The target is a bacterial L-rhamnose 1-epimerase: MKRFGSVVRLRPEKEAEYRQLHAEVWPQVLDRITRSNIRNFTIFLRDGLLFSYLEYVGSDYDADMEAIAQDPHTREWWALTDLCQERMATSPDSQWAPMEQVFHHD

The starting nanobody, numbered sequentially along its chain, is: EVQLVESGGGLVQPGRSLTLSCAASGFTASDAQMGWYRQAPGKQRELVAAIHLRYTDYADSVKGRFTISRDNAKNSIYLQMNSLRPEDTALYYCAADISLFPYSRSYWGQGTQVTVSS

Modelled complex:
């Protein structure tokens, strides 16, 4: 199992839209997440920052992530959510900036 | 190799129009969120317009004057800038965010200058 944390800035004028989208995530998007062996996918919001956490429990990470990238429902979903987000100034090479795991306890 | 090459900038009079182009290579433009950003001297870089699939968004300051579009056959995006104002003077950058869940990769062009003055 692998754990991933990441952070991105939420555009302040898009907060209401972002919250509304995530109150009713499309079932097909949720299904794709589950079928790609992702568990406990969680997004936190504080001070204009979105923090994501997820666990990967599969055996072929690249194949599972490629399946997400090619899913038409997920691509449509990203088209809505990505427009609400703004990359971190400290991570100009990515919108969602990867975070280092510094502690874990089962 | 991902590359973004902007063109179409120049010096124009207020009230005139320009079209900026951004040719993408190394990835399929329709698979990415793409957009135009601008930076005026002494100011922070700001989003002007973005496009992802069929969805678009614009900064309030350019709504109704600027239009972003994508031509999939040319793997390019465009910014049609109408009713240009001196305040639109800036270095305009093309950018792409390629999603590789759970993260994305951002790529930037080198920019094209737009100067609006009489």
């Amino acid at each position: 199992m692998k754990r991933f944390g990441s952070v991105v800035r939420l555009r302040p004028e898009k907060e209401a839209e972002y919250r509304q989208l995530h109150a009713e995530v499309w079932p097909q998007v949720l299904d794709r997440i589950t079928r790609s062996n992702i568990r406990n996918f969680t997004i936190f919001l504080r001070d204009g920052l979105l923090f994501s956490y997820l666990e990967y429990v599969g055996s072929d990470y690249d194949a599972d992530m490629e399946a997400i990238a090619q899913d038409p429902h997920t691509r449509e979903w990203w088209a809505l959510t990505d427009l609400c987000q703004e990359r971190m100034a400290t991570s100009p090479d990515s919108q969602w900036a990867p975070m280092e795991q510094v502690f874990h306890h089962d | 190799e991902v590359q973004l090459v902007e063109s179409g900038g120049g010096l124009v009079q207020p009230g005139r129009s320009l079209t900026l182009s951004c040719a993408a290579s190394g990835f399929t433009a329709s698979d990415a969120q793409m957009g135009w950003y601008r930076q005026a001297p002494g100011k922070q870089r700001e989003l002007v317009a973005a496009i992802h699939l069929r969805y678009t968004d614009y900064a309030d300051s350019v709504k109704g004057r600027f239009t972003i579009s994508r031509d999939n056959a040319k793997n390019s995006i465009y910014l049609q800038m109408n009713s240009l104002r001196p305040e639109d003077t800036a270095l305009y950058y093309c950018a792409a965010d390629i999603s590789l869940f759970p993260y994305s990769r951002s790529y930037w062009g080198q920019g094209t200058q737009v100067t609006v003055s009489s």

All structures and binding outcomes described here are computed predictions, and none has been measured.

The first mutant carries Y55F in CDR2 and is predicted to bind worse than the starting design. Y55 hydrogen-bonds to target E76 and rests against the helical residues E76, A79 and L80. Phenylalanine lacks the hydroxyl, which may account for the loss, although the mutant cannot be placed reliably on the target.

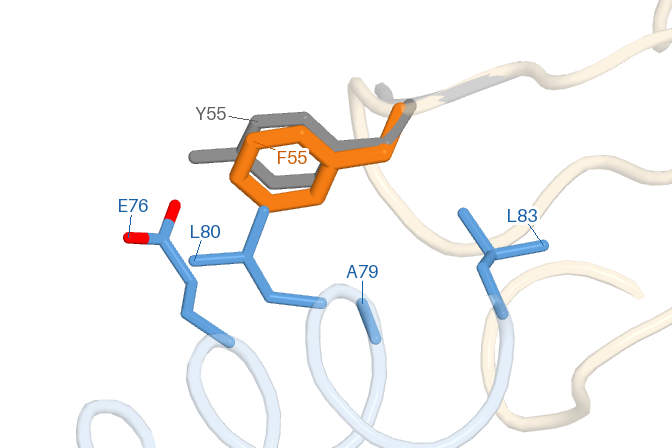
Y55F is shown near target E76, A79 and L80, with the old side chain gray, the new one orange and target residues blue. The close-ups each come from a single predicted structure, whose polar contacts are dashed; some don't hold up in repeat predictions, and the text doesn't count them.

In CDR3, Y103M is predicted to diminish binding. The tyrosine lies across the target's strand residues F4, S6 and P98. Flexible methionine may cover this patch less well than a flat ring, but no dependable model of its contacts emerges.

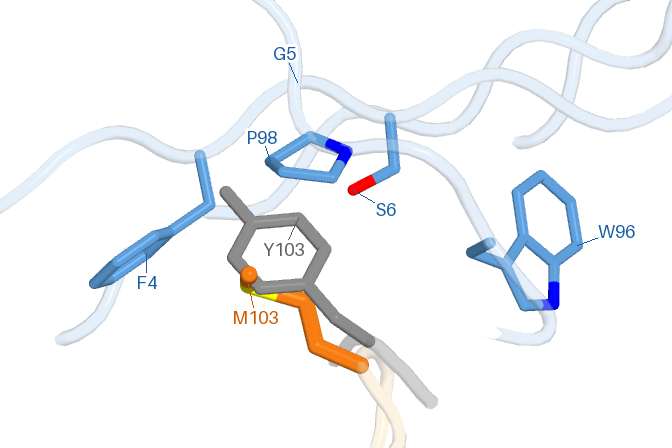
Y103M is shown beside target F4, S6 and P98.

Y103D, at the same position, is also predicted to bind worse. Its placement is uncertain, though a short, charged side chain is plausibly a poor replacement for a ring against the nonpolar target residues F4 and P98.

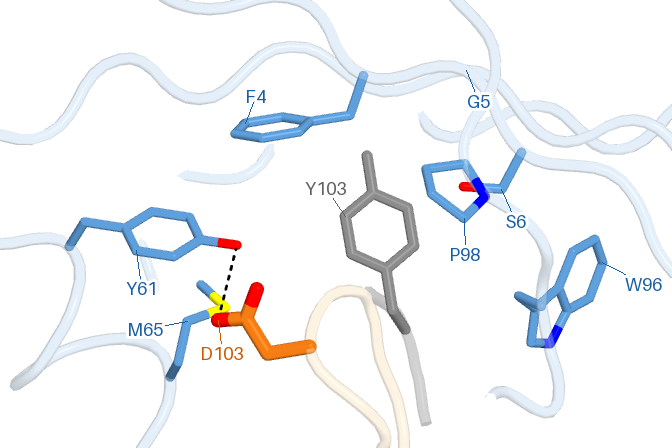
Y103D appears with target F4, S6, W96 and P98.

The more conservative Y103F is likewise predicted to diminish binding. The ring that meets target F4, S6 and P98 is retained and only the hydroxyl is removed. With no trustworthy pose for the mutant, the contacts leave this loss unexplained, and the starting design remains the current lead.

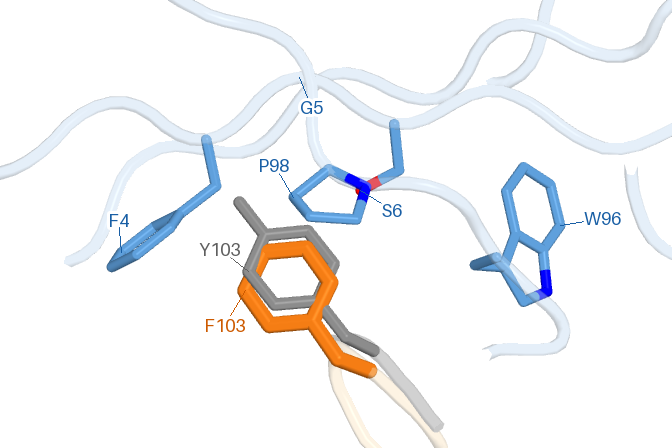
Y103F is drawn near target F4, S6 and P98.

Q33L, in CDR1, is predicted to boost binding and is carried forward. Glutamine sits against target D82 and L83, whereas leucine only grazes these residues and Q95. Meanwhile, binder H52 gains a hydrogen bond to target D82. Since leucine itself makes so little contact, the benefit may be indirect, arising from how its neighbours settle against the helix.

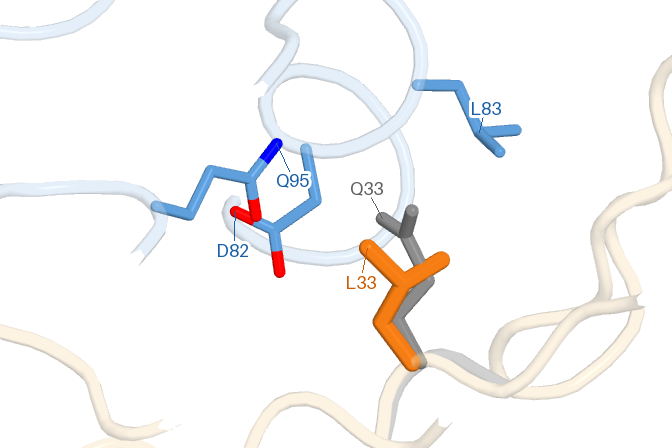
Q33L is shown with target D82, L83 and Q95.

On this background, the Y55S mutant is predicted to bind far worse. Serine keeps a hydroxyl but is probably too short to reproduce either tyrosine's hydrogen bond to target E76 or its coverage of A79 and L80. No reliable pose is available to confirm that reading.

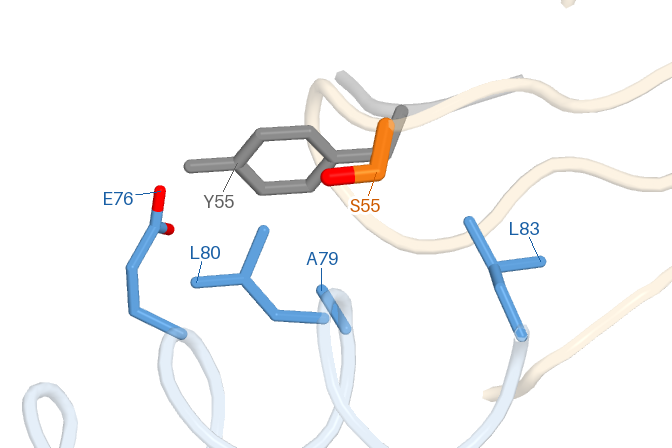
Y55S appears beside target E76, A79 and L80.

The CDR2 substitution L53H is predicted to diminish binding. Leucine lies against target E76 and A79; histidine keeps A79 but shifts toward R75, touching it and hydrogen-bonding to its backbone. The bond between binder H52 and target D82 also disappears. The new polar contact apparently does not compensate for leucine's fit along the helix.

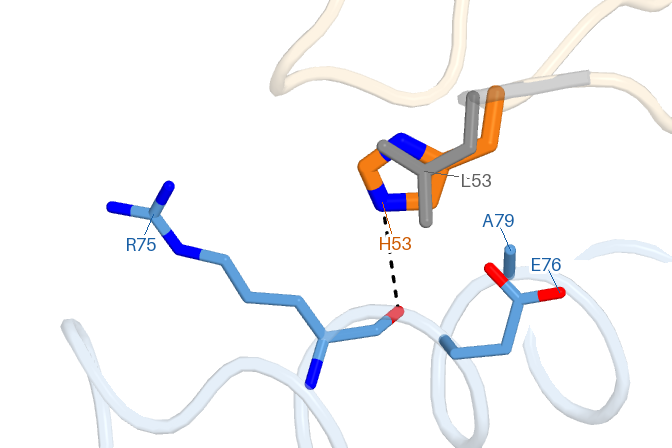
L53H is drawn with target R75, E76 and A79.

A29V, in CDR1, leaves predicted binding essentially unchanged and is not retained. Neither alanine nor valine makes a lasting contact with the target. The bond from binder H52 to target D82 is lost here too, without evident cost, which suggests that it contributes little.

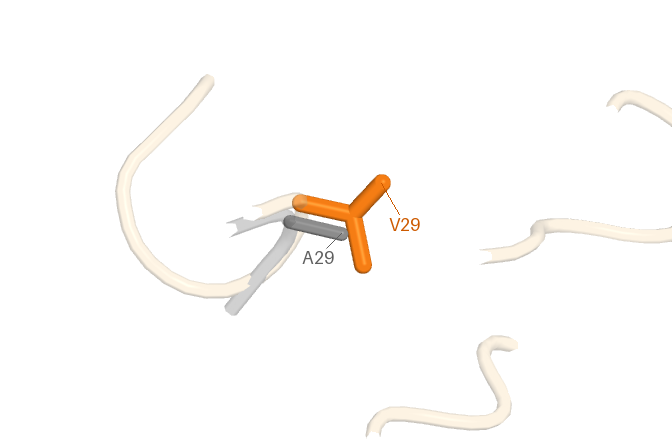
A29V is shown with no target residue close enough to be drawn.

With H52A in CDR2, the nanobody is predicted to bind better, and this mutant becomes the current lead. Histidine contacts target W78, A79 and D82 and hydrogen-bonds to the last, while alanine touches only A79. Lost contacts alone cannot explain a gain. One possibility is that the ring crowds the helix or is costly to strip of water, whereas a methyl group fits easily.

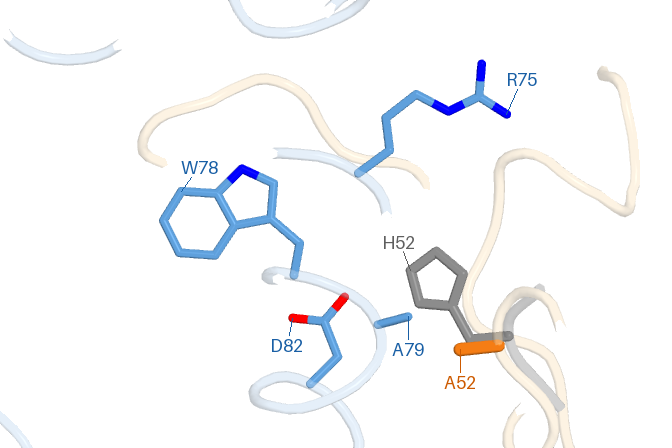
H52A appears near target W78, A79 and D82.

Y55K is predicted to diminish binding relative to the new lead. Lysine replaces the hydrogen bond to target E76 with a salt bridge and still meets A79 and L80, but no longer packs against E76. Pairing the charges may not repay the cost of desolvating and ordering so flexible a side chain.

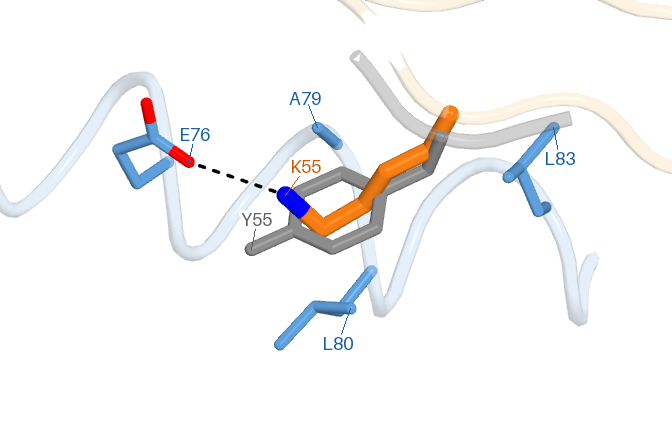
Y55K is shown against target E76, A79 and L80.

The Y55N mutant is predicted to bind about as well as the current lead, which keeps its tyrosine. Asparagine gives up tyrosine's packing and its bond to target E76, and hydrogen-bonds to the backbone of A79 instead. A ring thus seems dispensable in this background if a well-placed polar group offers another attachment to the helix.

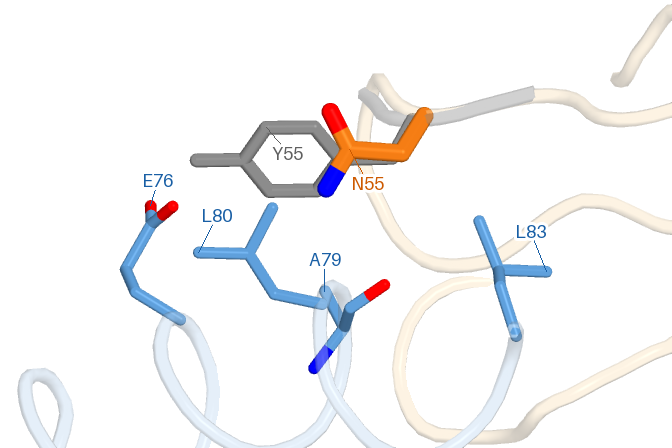
Y55N is drawn beside target E76, A79 and L80.

S104H, in CDR3, is predicted to bind worse. Serine hydrogen-bonds to the backbone of target Q95. Histidine bonds to D82, leans on D82 and Q95, and pairs its own backbone with that of Q95. These richer contacts do not account for the result, though the rigid ring may be awkward to accommodate.

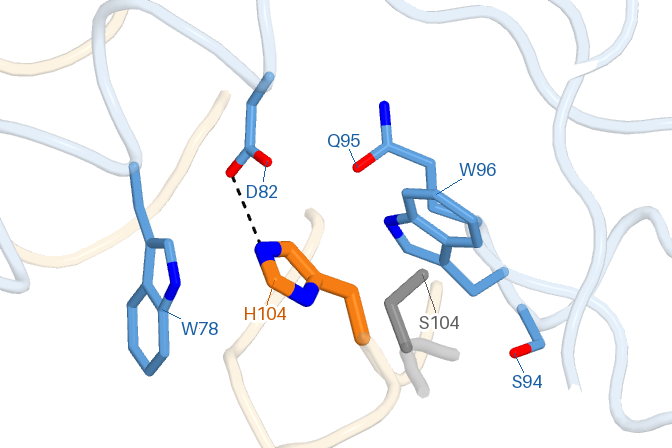
S104H appears with target D82, Q95 and W96.

The CDR3 substitution S99R is predicted to boost binding and joins the current lead. In the preceding lead, serine has no persistent contact with the target. Arginine reaches the helix, lying against target W78 and forming a salt bridge with D82. Its long chain and positive tip appear well matched to an aromatic surface beside a carboxylate.

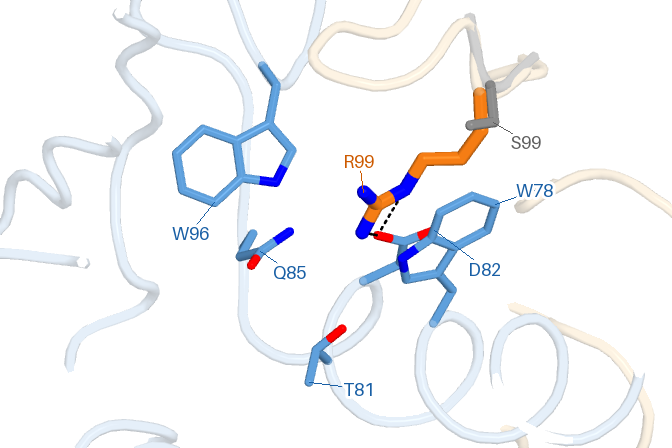
S99R is shown near target W78 and D82.

Exchanging this arginine for tyrosine, R99Y, is predicted to diminish binding. Tyrosine still meets target W78 and contacts D82, but a hydrogen bond replaces the salt bridge. Elsewhere, binder S104 gains a backbone hydrogen bond to target S94, and binder L33 loses touch with target L83. The missing charge is a likely cause, although these shifts may contribute.

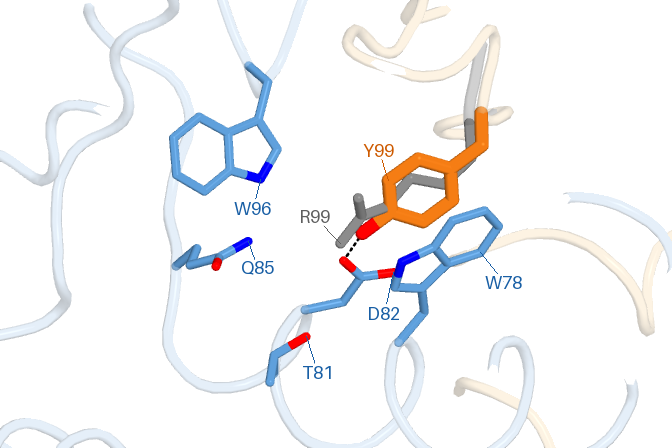
R99Y is drawn with target W78 and D82.

R99K makes no appreciable difference to predicted binding, so arginine stays. Lysine preserves both the contact with target W78 and the salt bridge to D82. Taken with serine and tyrosine, this suggests that the position rewards reach combined with positive charge, which either basic residue supplies.

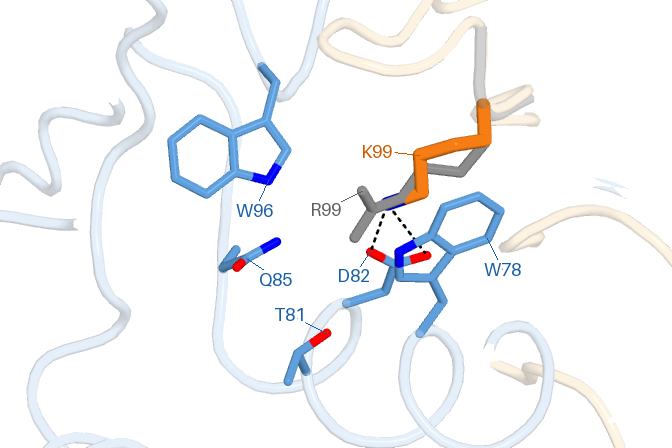
R99K appears beside target W78 and D82.

Further along CDR3, the S106E mutant is predicted to bind worse. Serine nestles against target R87 and D93, hydrogen-bonds to R87 and the S94 backbone, and pairs backbone to backbone with D93. Glutamate trades all this for packing and a backbone hydrogen bond with target Q95. Binder D97 gains contact with target R87, but the framework residues Y37 and W108 lose theirs, and binder S104 loses its bond to the Q95 backbone. The larger side chain seems to disturb a closely fitted network around the target loop.

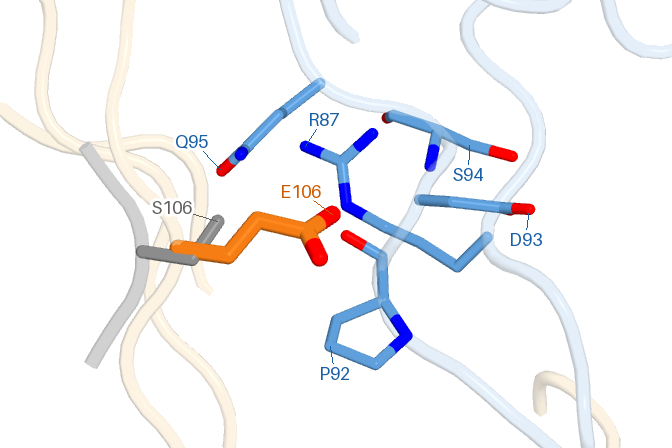
S106E is shown with target R87, D93, S94 and Q95.

When Y103F is made in the current lead, predicted binding holds about level, and tyrosine is kept. Here tyrosine contacts target S6 and P98, and phenylalanine meets both as well as F4. The same substitution is unfavourable in the starting design, so the need for the hydroxyl appears to depend on the rest of the interface.

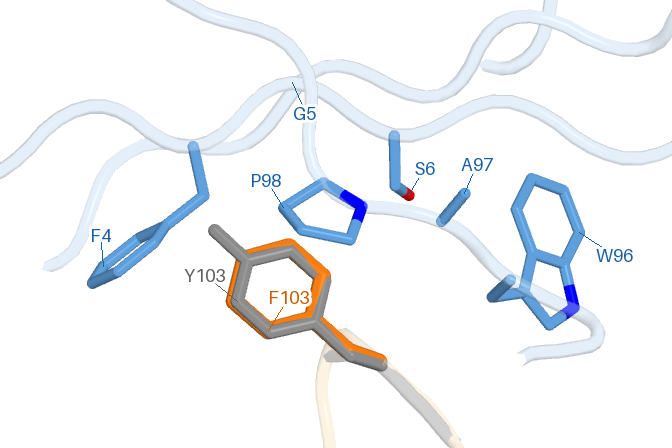
Y103F is drawn against target F4, S6 and P98.

S104Q is predicted to boost binding and is carried forward. In the preceding lead, serine hydrogen-bonds to the backbones of target Q95 and W96 and pairs its main chain with W96. Glutamine makes main-chain bonds with both, packs against them and adds a hydrogen bond to D82. Binder D97 also gains contact with target Q95, while binder L33 parts from target L83. Because histidine also reaches D82 yet fares worse in an earlier background, that bond is probably not sufficient; a flexible amide may span the gap between helix and strand more comfortably.

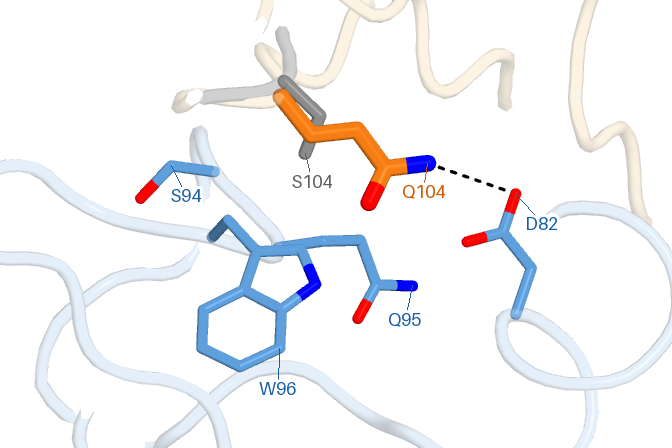
S104Q appears near target D82, Q95 and W96.

The highest-ranked design combines Q33L, H52A, S99R and S104Q, and is predicted to bind far better than the start, with a confidently modelled interface: EVQLVESGGGLVQPGRSLTLSCAASGFTASDALMGWYRQAPGKQRELVAAIALRYTDYADSVKGRFTISRDNAKNSIYLQMNSLRPEDTALYYCAADIRLFPYQRSYWGQGTQVTVSS

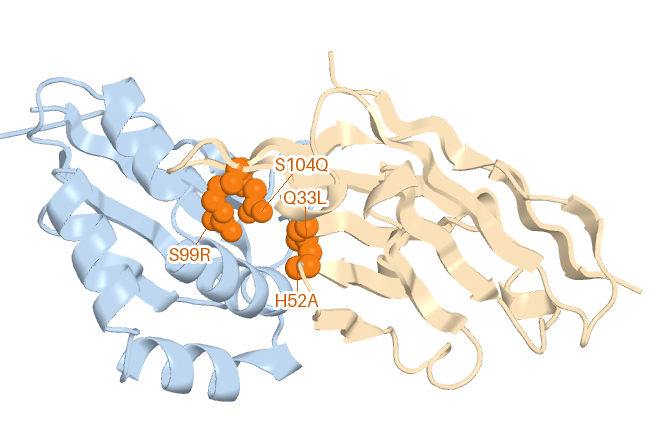
The final complex is shown with the target pale blue, the binder pale orange and the side chains that differ from the start as orange spheres.

Against this target, the predictions favor a binder that engages both the helix from R75 to L83 and the loop and strand from R87 to P98. Facing the helix, they favor a long cation at binder position 99 for target W78 and D82, glutamine at 104 to link D82 with Q95 and W96, and nonpolar residues nearby: leucine at 33 and 53 and a small alanine at 52. Binder position 55 accepts tyrosine or asparagine. Facing the loop and strands, they favor a small serine at 106 and an aromatic ring at 103, where tyrosine is the safer choice.

Other contacts appear in both the starting and final models, though no substitution tests them. Binder F101 sits among the hydrophobic target residues I38, F41, L54, M65, I68 and W78, while binder D31, R54, D57 and D97 form salt bridges with target R75, E76, R11 and K14, and R87, respectively. The predictions disfavor histidine at binder positions 52, 53 and 104; phenylalanine, serine or lysine at 55; serine or tyrosine at 99; methionine or aspartate at 103; and glutamate at 106. Several of these form new hydrogen bonds or a salt bridge, so an added polar contact seems to help predicted binding only when the side chain also fits its surroundings.